Researcher: The target is a STAS/SEC14 domain-containing protein from Gammaproteobacteria: MSFEQHGTYHLWCVDSVLYAELLGTWNKEAALNFSRDFKALAGQFNAPWAHLVYLEEWGLCTPDVIEVIQSLVEWCIENDLRRAAQIYSKSGLKEAFLGRMVVEEFGNFKRAVFDDPINAANWLNQQGFNASTHKPHEM

The starting nanobody, numbered sequentially along its chain, is: QLQLVESGGGLVQAGGSMRLSCAASGTIELLTMGWHRQAPGKQRELVAKIGLLTTYYDDSVKGRFTISRDNTKNTVYLQMNSLKVEDTAVYYCAAARRKDDPPEYWGQGTQVTVSS

Predicted complex (target, then binder):
């Protein structure tokens, strides 16, 4: 049985960086579609890669979405993800929600949070990953 | 190569509890660790596994069994509560590089016998 997806996302790759923008409040179908599409793109990397994700417009999700995303994060680290830059304005509610799905540091992997995309991209560049703030789906 | 040695098995009455341990000869921090079991005349089946963020339990053991790990001791545990005669099996520790990979390393197994 499949359910209609609620919520949207945009995914794109440039060089060794996989970008995502997550929008709205998701149901499990959205998380499953996102995980499938994400893995399809990330699976094409043959070397260590980085992730930059826009989370400001991502709403709170149910526990079953959280479980899907936790599995995806675990997969990414198992598959040579080295740096994750996450972009959102910090708030108590957002931090508590997102904290259930993050790994701060593990082996060669490290996460960092930014409230502004330029600082996120700069950090990834300092880490050796060619990153930018261009979103190809926007004018 | 990585070696896995199980301990803690034995005889227990139904309704009782038992804790299995699996000592690894090397670092397990980056591995998915798991417990499998094989009852007489049956195929080996996955019981539980533990990765970096997630755990998995077979439906037959959910709520009764708990997998845990201590990476500093390179040890994995299976706490088994509310044991049933159907849980009687040889229990094997296993390790894989990735959560969805088949196990690459296996222990020799430890017998768990649940009497009624």
């Amino acid at each position: 049985m499949s359910f209609e997806q609620h919520g949207t996302y945009h995914l794109w790759c440039v060089d060794s960086v996989l970008y995502a923008e997550l929008l709205g409040t998701w149901n499990k179908e959205a998380a499953l579609n996102f995980s499938r599409d994400f893995k399809a793109l990330a699976g094409q990397f043959n070397a260590p890669w980085a992730h930059l994700v826009y989370l400001e417009e991502w709403g709170l999700c149910t526990p079953d979405v959280i479980e899907v995303i936790q599995s995806l994060v675990e997969w990414c680290i198992e598959n040579d993800l080295r740096r994750a830059a996450q972009i959102y304005s910090k708030s108590g509610l957002k931090e508590a929600f997102l904290g259930r799905m993050v790994v701060e540091e593990f082996g060669n992997f490290k996460r960092a949070v930014f409230d502004d995309p330029i600082n996120a991209a700069n950090w990834l560049n300092q880490q050796g990953f060619n990153a930018s703030t261009h979103k190809p789906h926007e004018m | 190569q990585l070696q896995l040695v199980e301990s803690g098995g034995g005889l227990v009455q139904a309704g009782g509890s038992m804790r299995l341990s699996c000592a690894a000869s090397g670092t397990i921090e980056l591995l998915t660790m798991g417990w499998h079991r094989q009852a007489p005349g049956k195929q080996r089946e996955l019981v539980a596994k533990i990765g970096l963020l997630t755990t998995y339990y077979d439906d037959s053991v959910k709520g009764r069994f708990t997998i845990s790990r201590d990476n500093t001791k390179n040890t994995v545990y299976l706490q088994m509560n509310s044991l049933k005669v159907e849980d009687t099996a040889v229990y094997y520790c296993a390790a894989a590089r990735r959560k969805d990979d088949p196990p690459e390393y296996w222990g020799q197994g430890t017998q768990v016998t649940v009497s009624s």

Modeller: All structures and binding effects here are computed predictions, with no experimental measurements behind them.

Researcher: What does swapping the binder's L to P at position 31, in CDR1, do?

Modeller: L31 has no lasting contact with the target. The swap is predicted to improve binding greatly, and this variant becomes the baseline. P31 rests against target F106, which binder L30 releases, while binder L53 gains target E74 and M101. Proline's rigid ring may set the loop in a better-fitting shape.

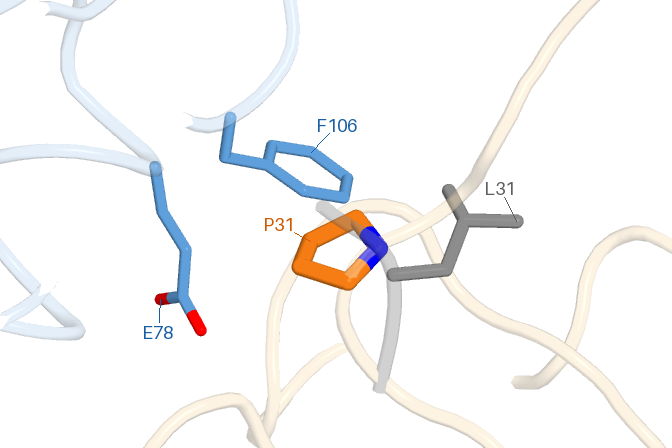
L to P at position 31 near target E78 and F106, with the old binder overlaid on the new pose, old side chain gray, new orange and target blue. The close-ups each come from a single predicted structure, whose polar contacts are dashed; the text counts only contacts that most of the models share.

Researcher: What about G to N at position 51 in CDR2, with R to H at 98 and K to Y at 99 in CDR3?

Modeller: G51 grazes target E74, R98 lies against target E78, and K99 has a salt bridge to E74 and a backbone hydrogen bond to E78. The modelled interface deteriorates sharply. N51 hydrogen-bonds to E78, but Y99 loses the salt bridge. Removing positive charges beside these glutamates may be costly.

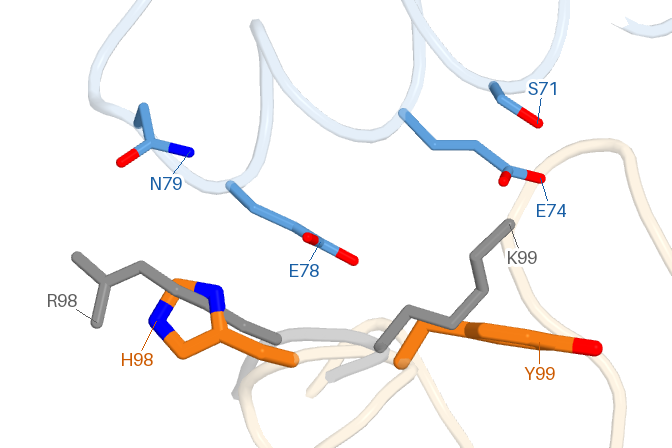
R to H at 98 and K to Y at 99, with target S71, E74, E78 and N79.

Researcher: And L to Y at positions 52 and 53, plus K to W at 99?

Modeller: These CDR2 leucines cover a patch including target V73, I77, M101, V103 and F106, while K99 pairs with target E74. This variant is predicted to impair binding severely. No reliable pose emerges, so it is only a guess that tyrosines are too bulky here.

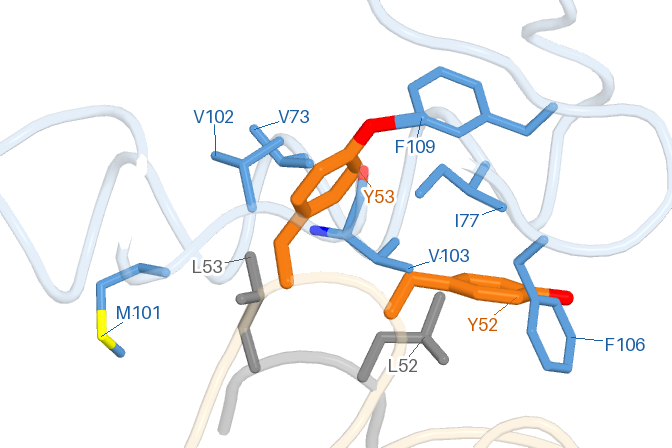
L to Y at 52 and 53, with target V73, I77, M101, V103 and F106.

Researcher: How about P to I at position 31, L to Y at 52 and T to N at 54?

Modeller: P31 and L52 share target F106, and T54 touches target Q70 and hydrogen-bonds to target E74. The modelled interface deteriorates greatly. The binder's placement becomes uncertain, leaving no contacts to explain why.

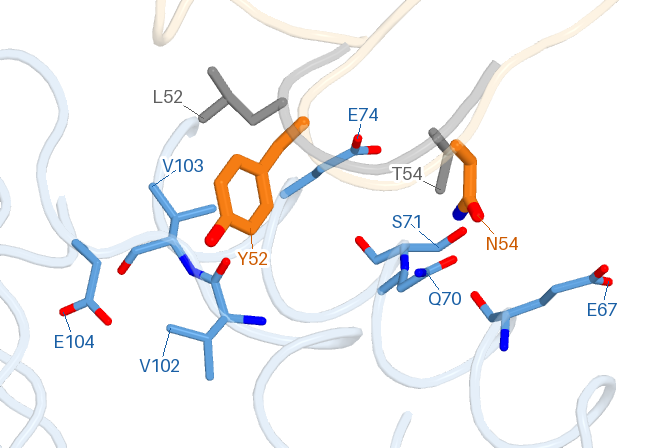
L to Y at 52 and T to N at 54, overlaid on the earlier pose near target Q70, E74 and V103.

Researcher: Take L to F at position 30, P to F at 31 and K to R at 99.

Modeller: L30 skims target F106, P31 sits against it, and K99 holds target E74 and E78. Together the swaps are predicted to impair binding heavily, with no dependable pose. Arginine keeps the charge, so crowding in CDR1 or losing proline might be responsible.

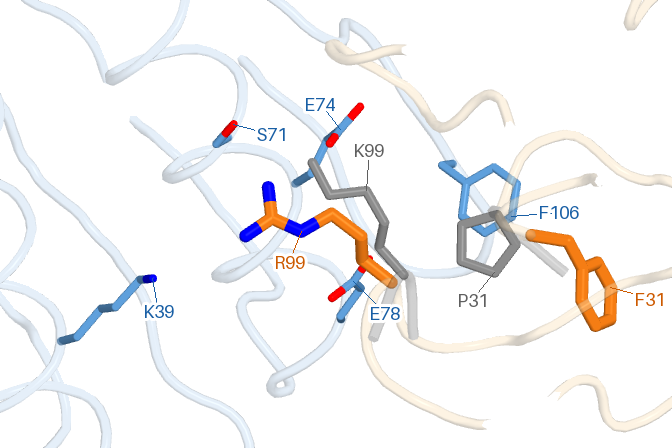
K to R at 99 and P to F at 31, overlaid on the earlier pose near target E74, E78 and F106.

Researcher: What follows from P to L at position 31, R to K at 98 and K to Y at 99?

Modeller: P31 meets target F106, R98 meets target E78, and K99 bridges to target E74. The modelled interface deteriorates markedly. K98 keeps E78, but the salt bridge disappears, L31 leaves F106, and binder L53 loses target M101. This plausibly undoes the fit that proline brought.

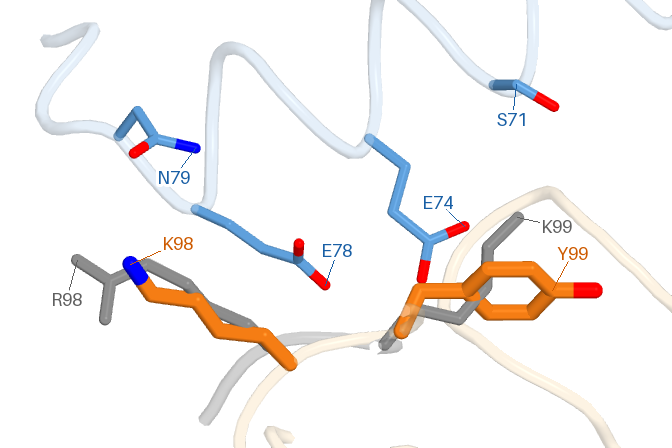
K to Y at 99 and R to K at 98, with target S71, E74, E78 and N79.

Researcher: And L to Y at position 52, T to Y at 54 and R to K at 98?

Modeller: On the target, L52 contacts I77, V103 and F106, T54 bonds to E74, and R98 touches E78. The combination is predicted to impair binding greatly. As with every variant carrying Y52, the pose is unresolved, which casts suspicion on that tyrosine without isolating it.

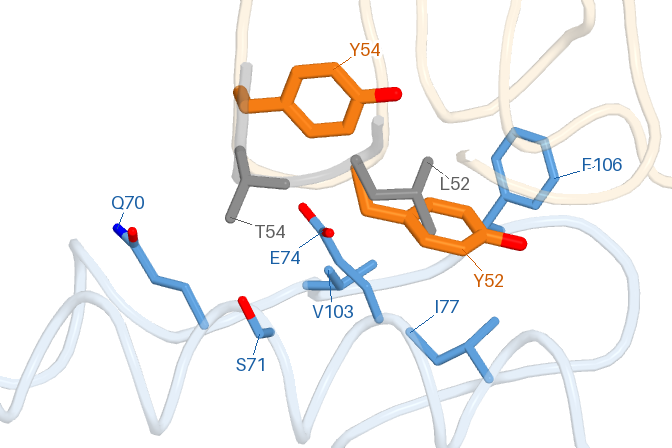
L to Y at 52 and T to Y at 54, with target Q70, E74, I77, V103 and F106.

Researcher: What of E to Y at position 29, P to W at 31 and L to F at 52?

Modeller: All three old residues lean on target F106. The modelled interface deteriorates severely. Y29 keeps that contact, but W31 finds no stable partner and F52 loses target V103. Large rings may seat poorly on this patch.

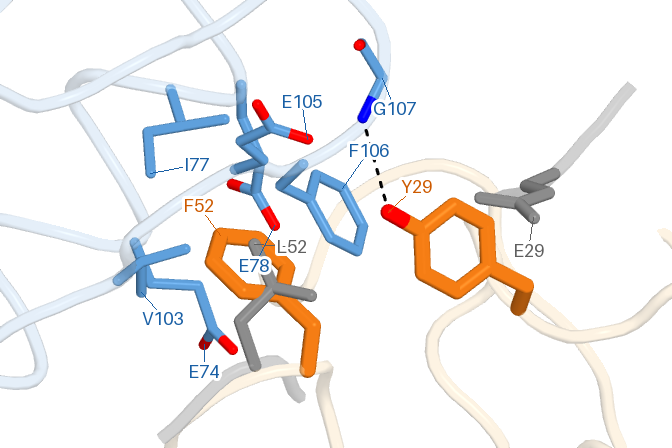
L to F at 52 and E to Y at 29, with target E74, I77, V103 and F106.

Researcher: What does L to V at position 52 do alone?

Modeller: L52 nestles among target I77, V103 and F106. Shortening it is predicted to impair binding greatly. V52 keeps those partners, but binder E29 loses F106 and binder L53 loses target E74 and M101. The shorter side chain seems to shift the binder, and a new salt bridge from binder R97 to target D80 does not compensate.

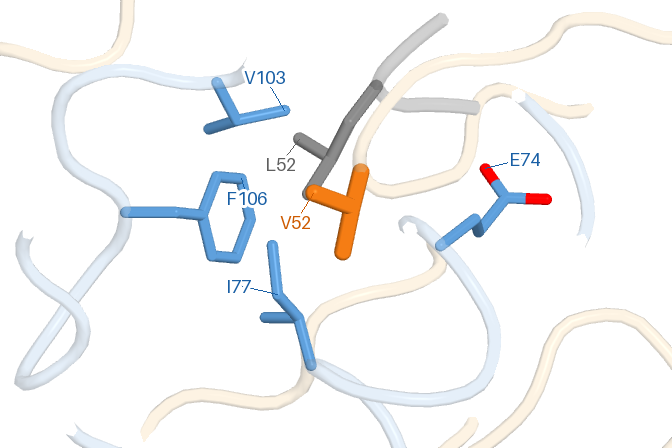
L to V at 52, with target E74, I77, V103 and F106.

Researcher: How about E to N at position 29, with R to K at 97 and 98?

Modeller: E29 touches target F106, while R97 brushes target E78 and R98 rests on it. Predicted binding is essentially unchanged, so the baseline stays. N29 retains F106, and K98 adds a hydrogen bond to target N79 without evident net benefit.

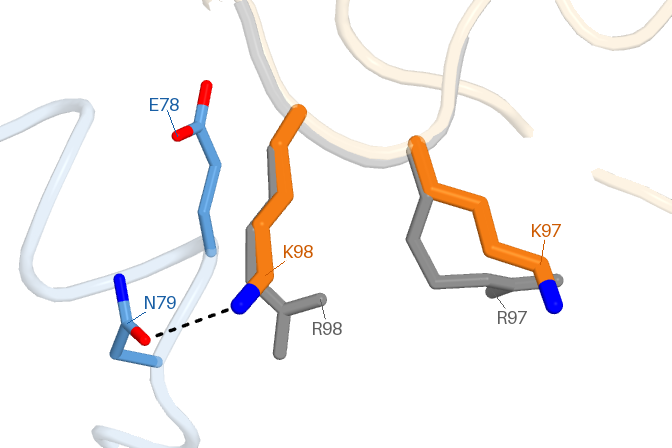
R to K at 97 and 98, with target E78 and N79.

Researcher: And E to R at position 29, T to A at 32 and R to K at 98?

Modeller: E29 contacts target F106, T32 just reaches target E78, and R98 lies against E78. The modelled interface improves, and all three swaps enter the baseline. R29 keeps F106, A32 has no persistent contact, and K98 bonds to target N79. The previous variant has that bond too, so contacts alone do not explain the gain. A more positive binder may suit this acidic site.

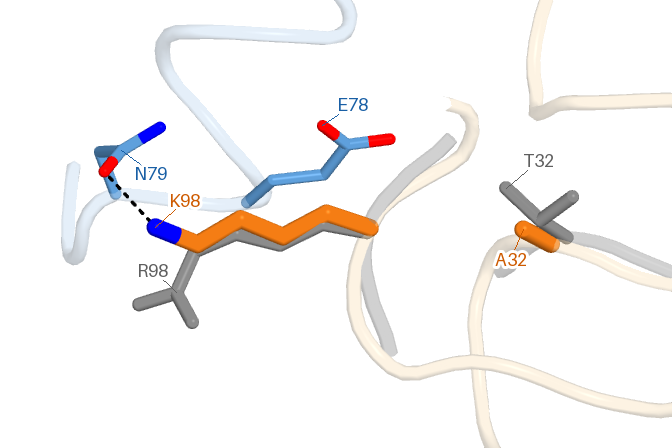
R to K at 98 and T to A at 32, with target E78 and N79.

Researcher: Consider R to H at position 29, G to E at 51 and K to S at 98.

Modeller: On the target, R29 meets F106, G51 grazes E74, and K98 engages E78 and N79. These swaps are predicted to impair binding. E51 sits close to E74 and E78, probably repelling them. S98 lacks the N79 bond, and binder K99 loses its backbone bond to E78.

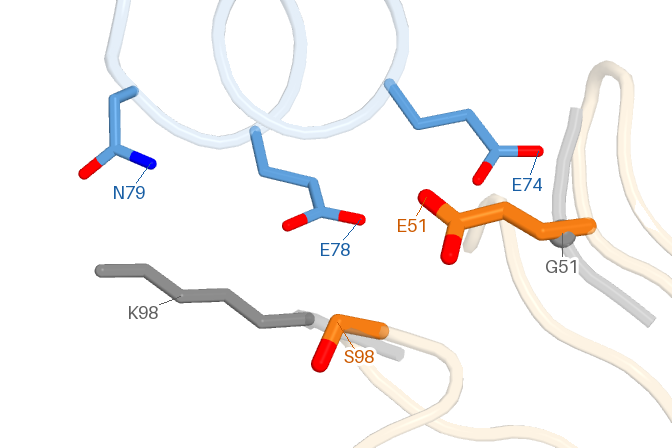
G to E at 51 and K to S at 98, with target E74, E78 and N79.

Researcher: What about just R to F at position 29?

Modeller: R29 lies against target F106. With phenylalanine, the modelled interface deteriorates. F29 keeps F106 and adds target G107, so the contacts offer no explanation, though the lost charge might matter.

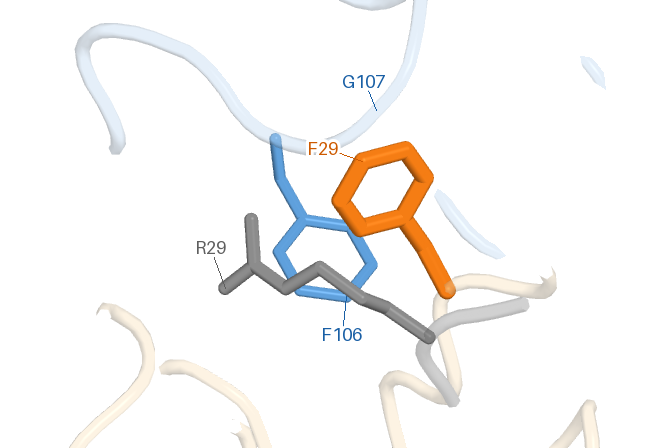
R to F at 29, with target F106 and G107.

Researcher: And G to E at position 51 by itself?

Modeller: G51 makes only glancing contact with target E74. The swap is predicted to impair binding strongly. E51 puts a negative charge beside E74, while binder L52 loses target V103 and binder K98 loses its bond to target N79. Repulsion and added bulk are likely causes.

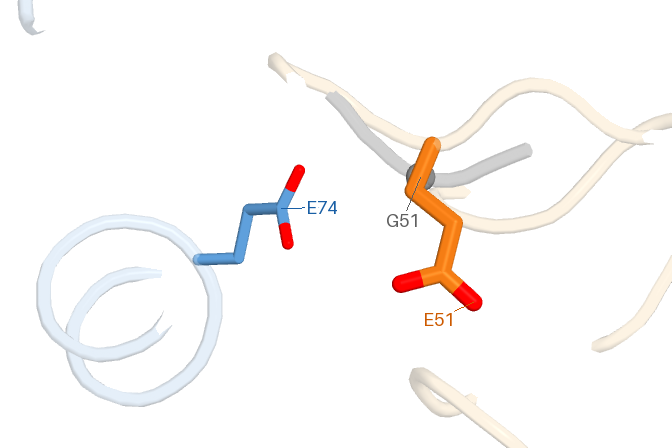
G to E at 51, with target E74.

Researcher: What comes of A to L at position 96, R to K at 97 and E to D at 104?

Modeller: Among these CDR3 residues, R97 skims target E78 and the others have no regular target contact. The variant is predicted to improve binding and becomes the baseline. Its contacts are unchanged and do not explain the gain, though an effect on loop shape is possible.

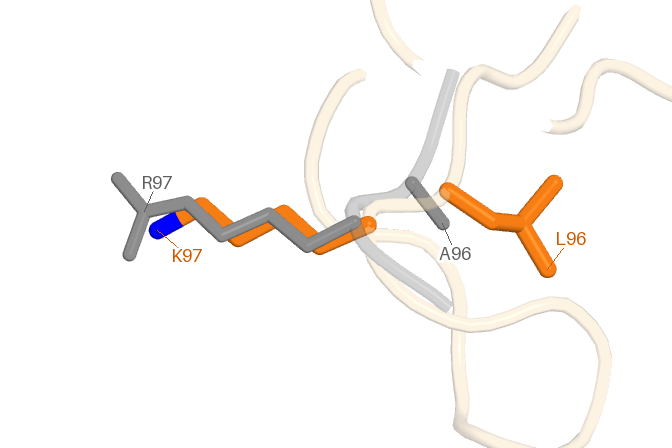
R to K at 97 and A to L at 96, with no target residue near enough to draw.

Researcher: How about L to I at positions 52 and 53, with K to N at 99?

Modeller: The leucines cover the target's hydrophobic patch, and in this baseline K99 has only its backbone bond to target E78. The modelled interface deteriorates greatly. I53 trades target M101 for V102, and N99 adds a hydrogen bond to target E74. As valine suggests at 52, branching next to the backbone may fit poorly.

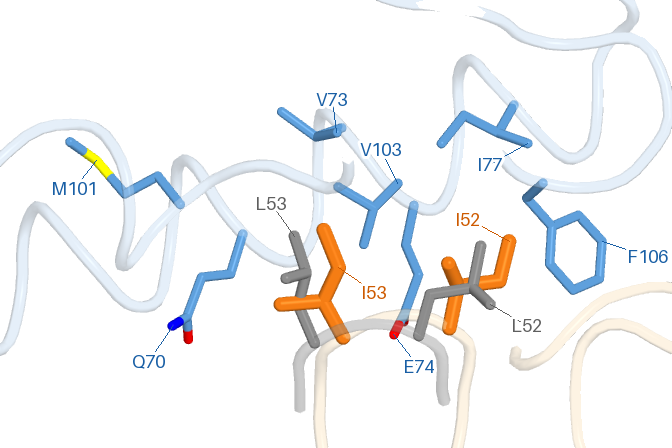
L to I at 52 and 53, with target V73, E74, I77, M101, V103 and F106.

Researcher: What if K to R at position 97 is the only swap?

Modeller: K97 lightly brushes target E78. The modelled interface holds about level, and the baseline keeps lysine. R97 makes the same faint contact, suggesting that the earlier gain owes more to binder L96, D104 or both.

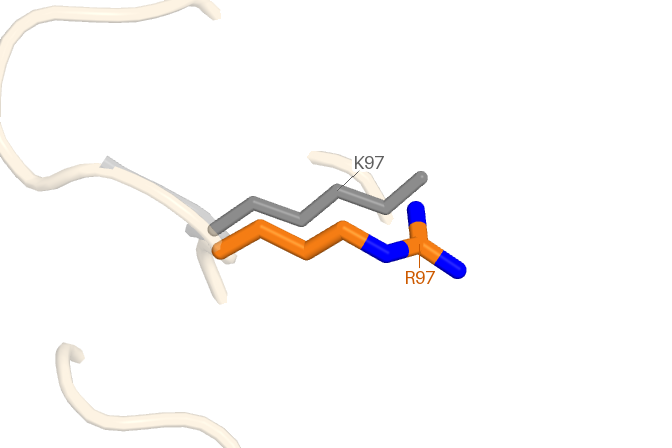
K to R at 97, with no target residue near enough to draw.

Researcher: And R to L at position 29, T to Q at 54 and K to N at 99?

Modeller: On the target, R29 touches F106, T54 contacts Q70 and bonds to E74, and K99 has its backbone bond to E78. This set is predicted to impair binding. Q54 gains hydrogen bonds to target S71 and the backbone of target E67, but loses threonine's side-chain bond to E74. That loss, or the reduced positive charge, may outweigh the additions.

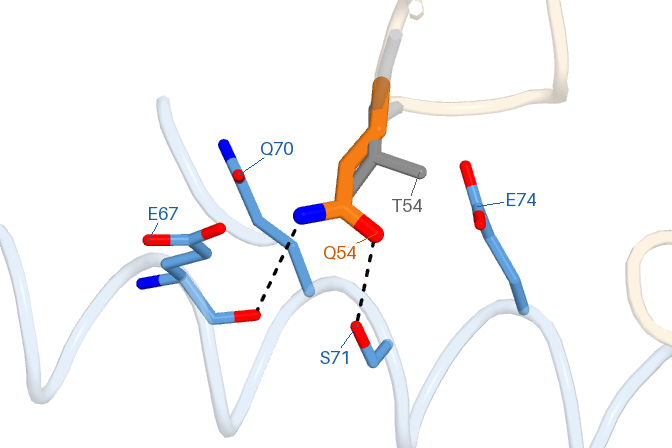
T to Q at 54, with target E67, Q70, S71 and E74.

Researcher: Which design comes out best overall?

Modeller: It carries E to R at position 29, L to P at 31, T to A at 32, A to L at 96, R to K at 97 and 98, and E to D at 104. Together these are predicted to improve binding greatly over the start, with a confidently modelled interface: QLQLVESGGGLVQAGGSMRLSCAASGTIRLPAMGWHRQAPGKQRELVAKIGLLTTYYDDSVKGRFTISRDNTKNTVYLQMNSLKVEDTAVYYCAALKKKDDPPDYWGQGTQVTVSS

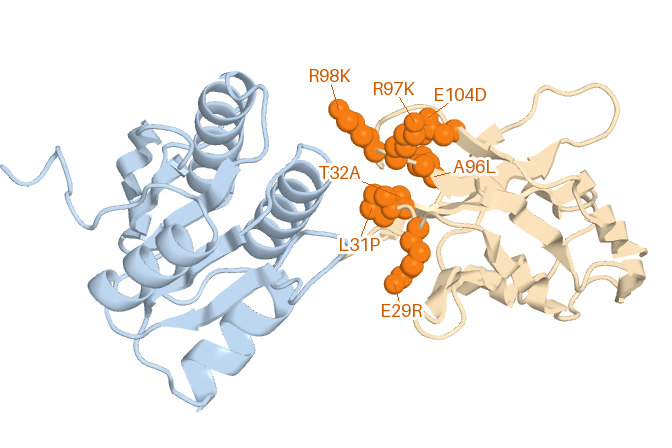
The final complex, with the target pale blue, the binder pale orange and side chains that differ from the start as orange spheres.

Researcher: What does this target want from a binder?

Modeller: The predictions favor leucines at binder positions 52 and 53 on the hydrophobic patch of target V73, I77, M101, V103 and F106. Both make backbone hydrogen bonds to target E74, as does binder T54, whose small hydroxyl side chain adds another. Beside target F106, they favor proline at binder position 31, the clearest single gain, and arginine over phenylalanine at 29.

In CDR3, the favored design sets K98 against target E78 and N79, with K99 making a backbone bond to E78. Positive side chains appear to suit this acidic edge, although neither position is tested alone.

The predictions argue against an acid at binder position 51 and valine at 52. Less directly, since the swaps come in groups, they disfavor aromatic rings at 31 and 52 to 54, isoleucines at 52 and 53, and replacing K99. Extra contacts do not by themselves improve predicted binding.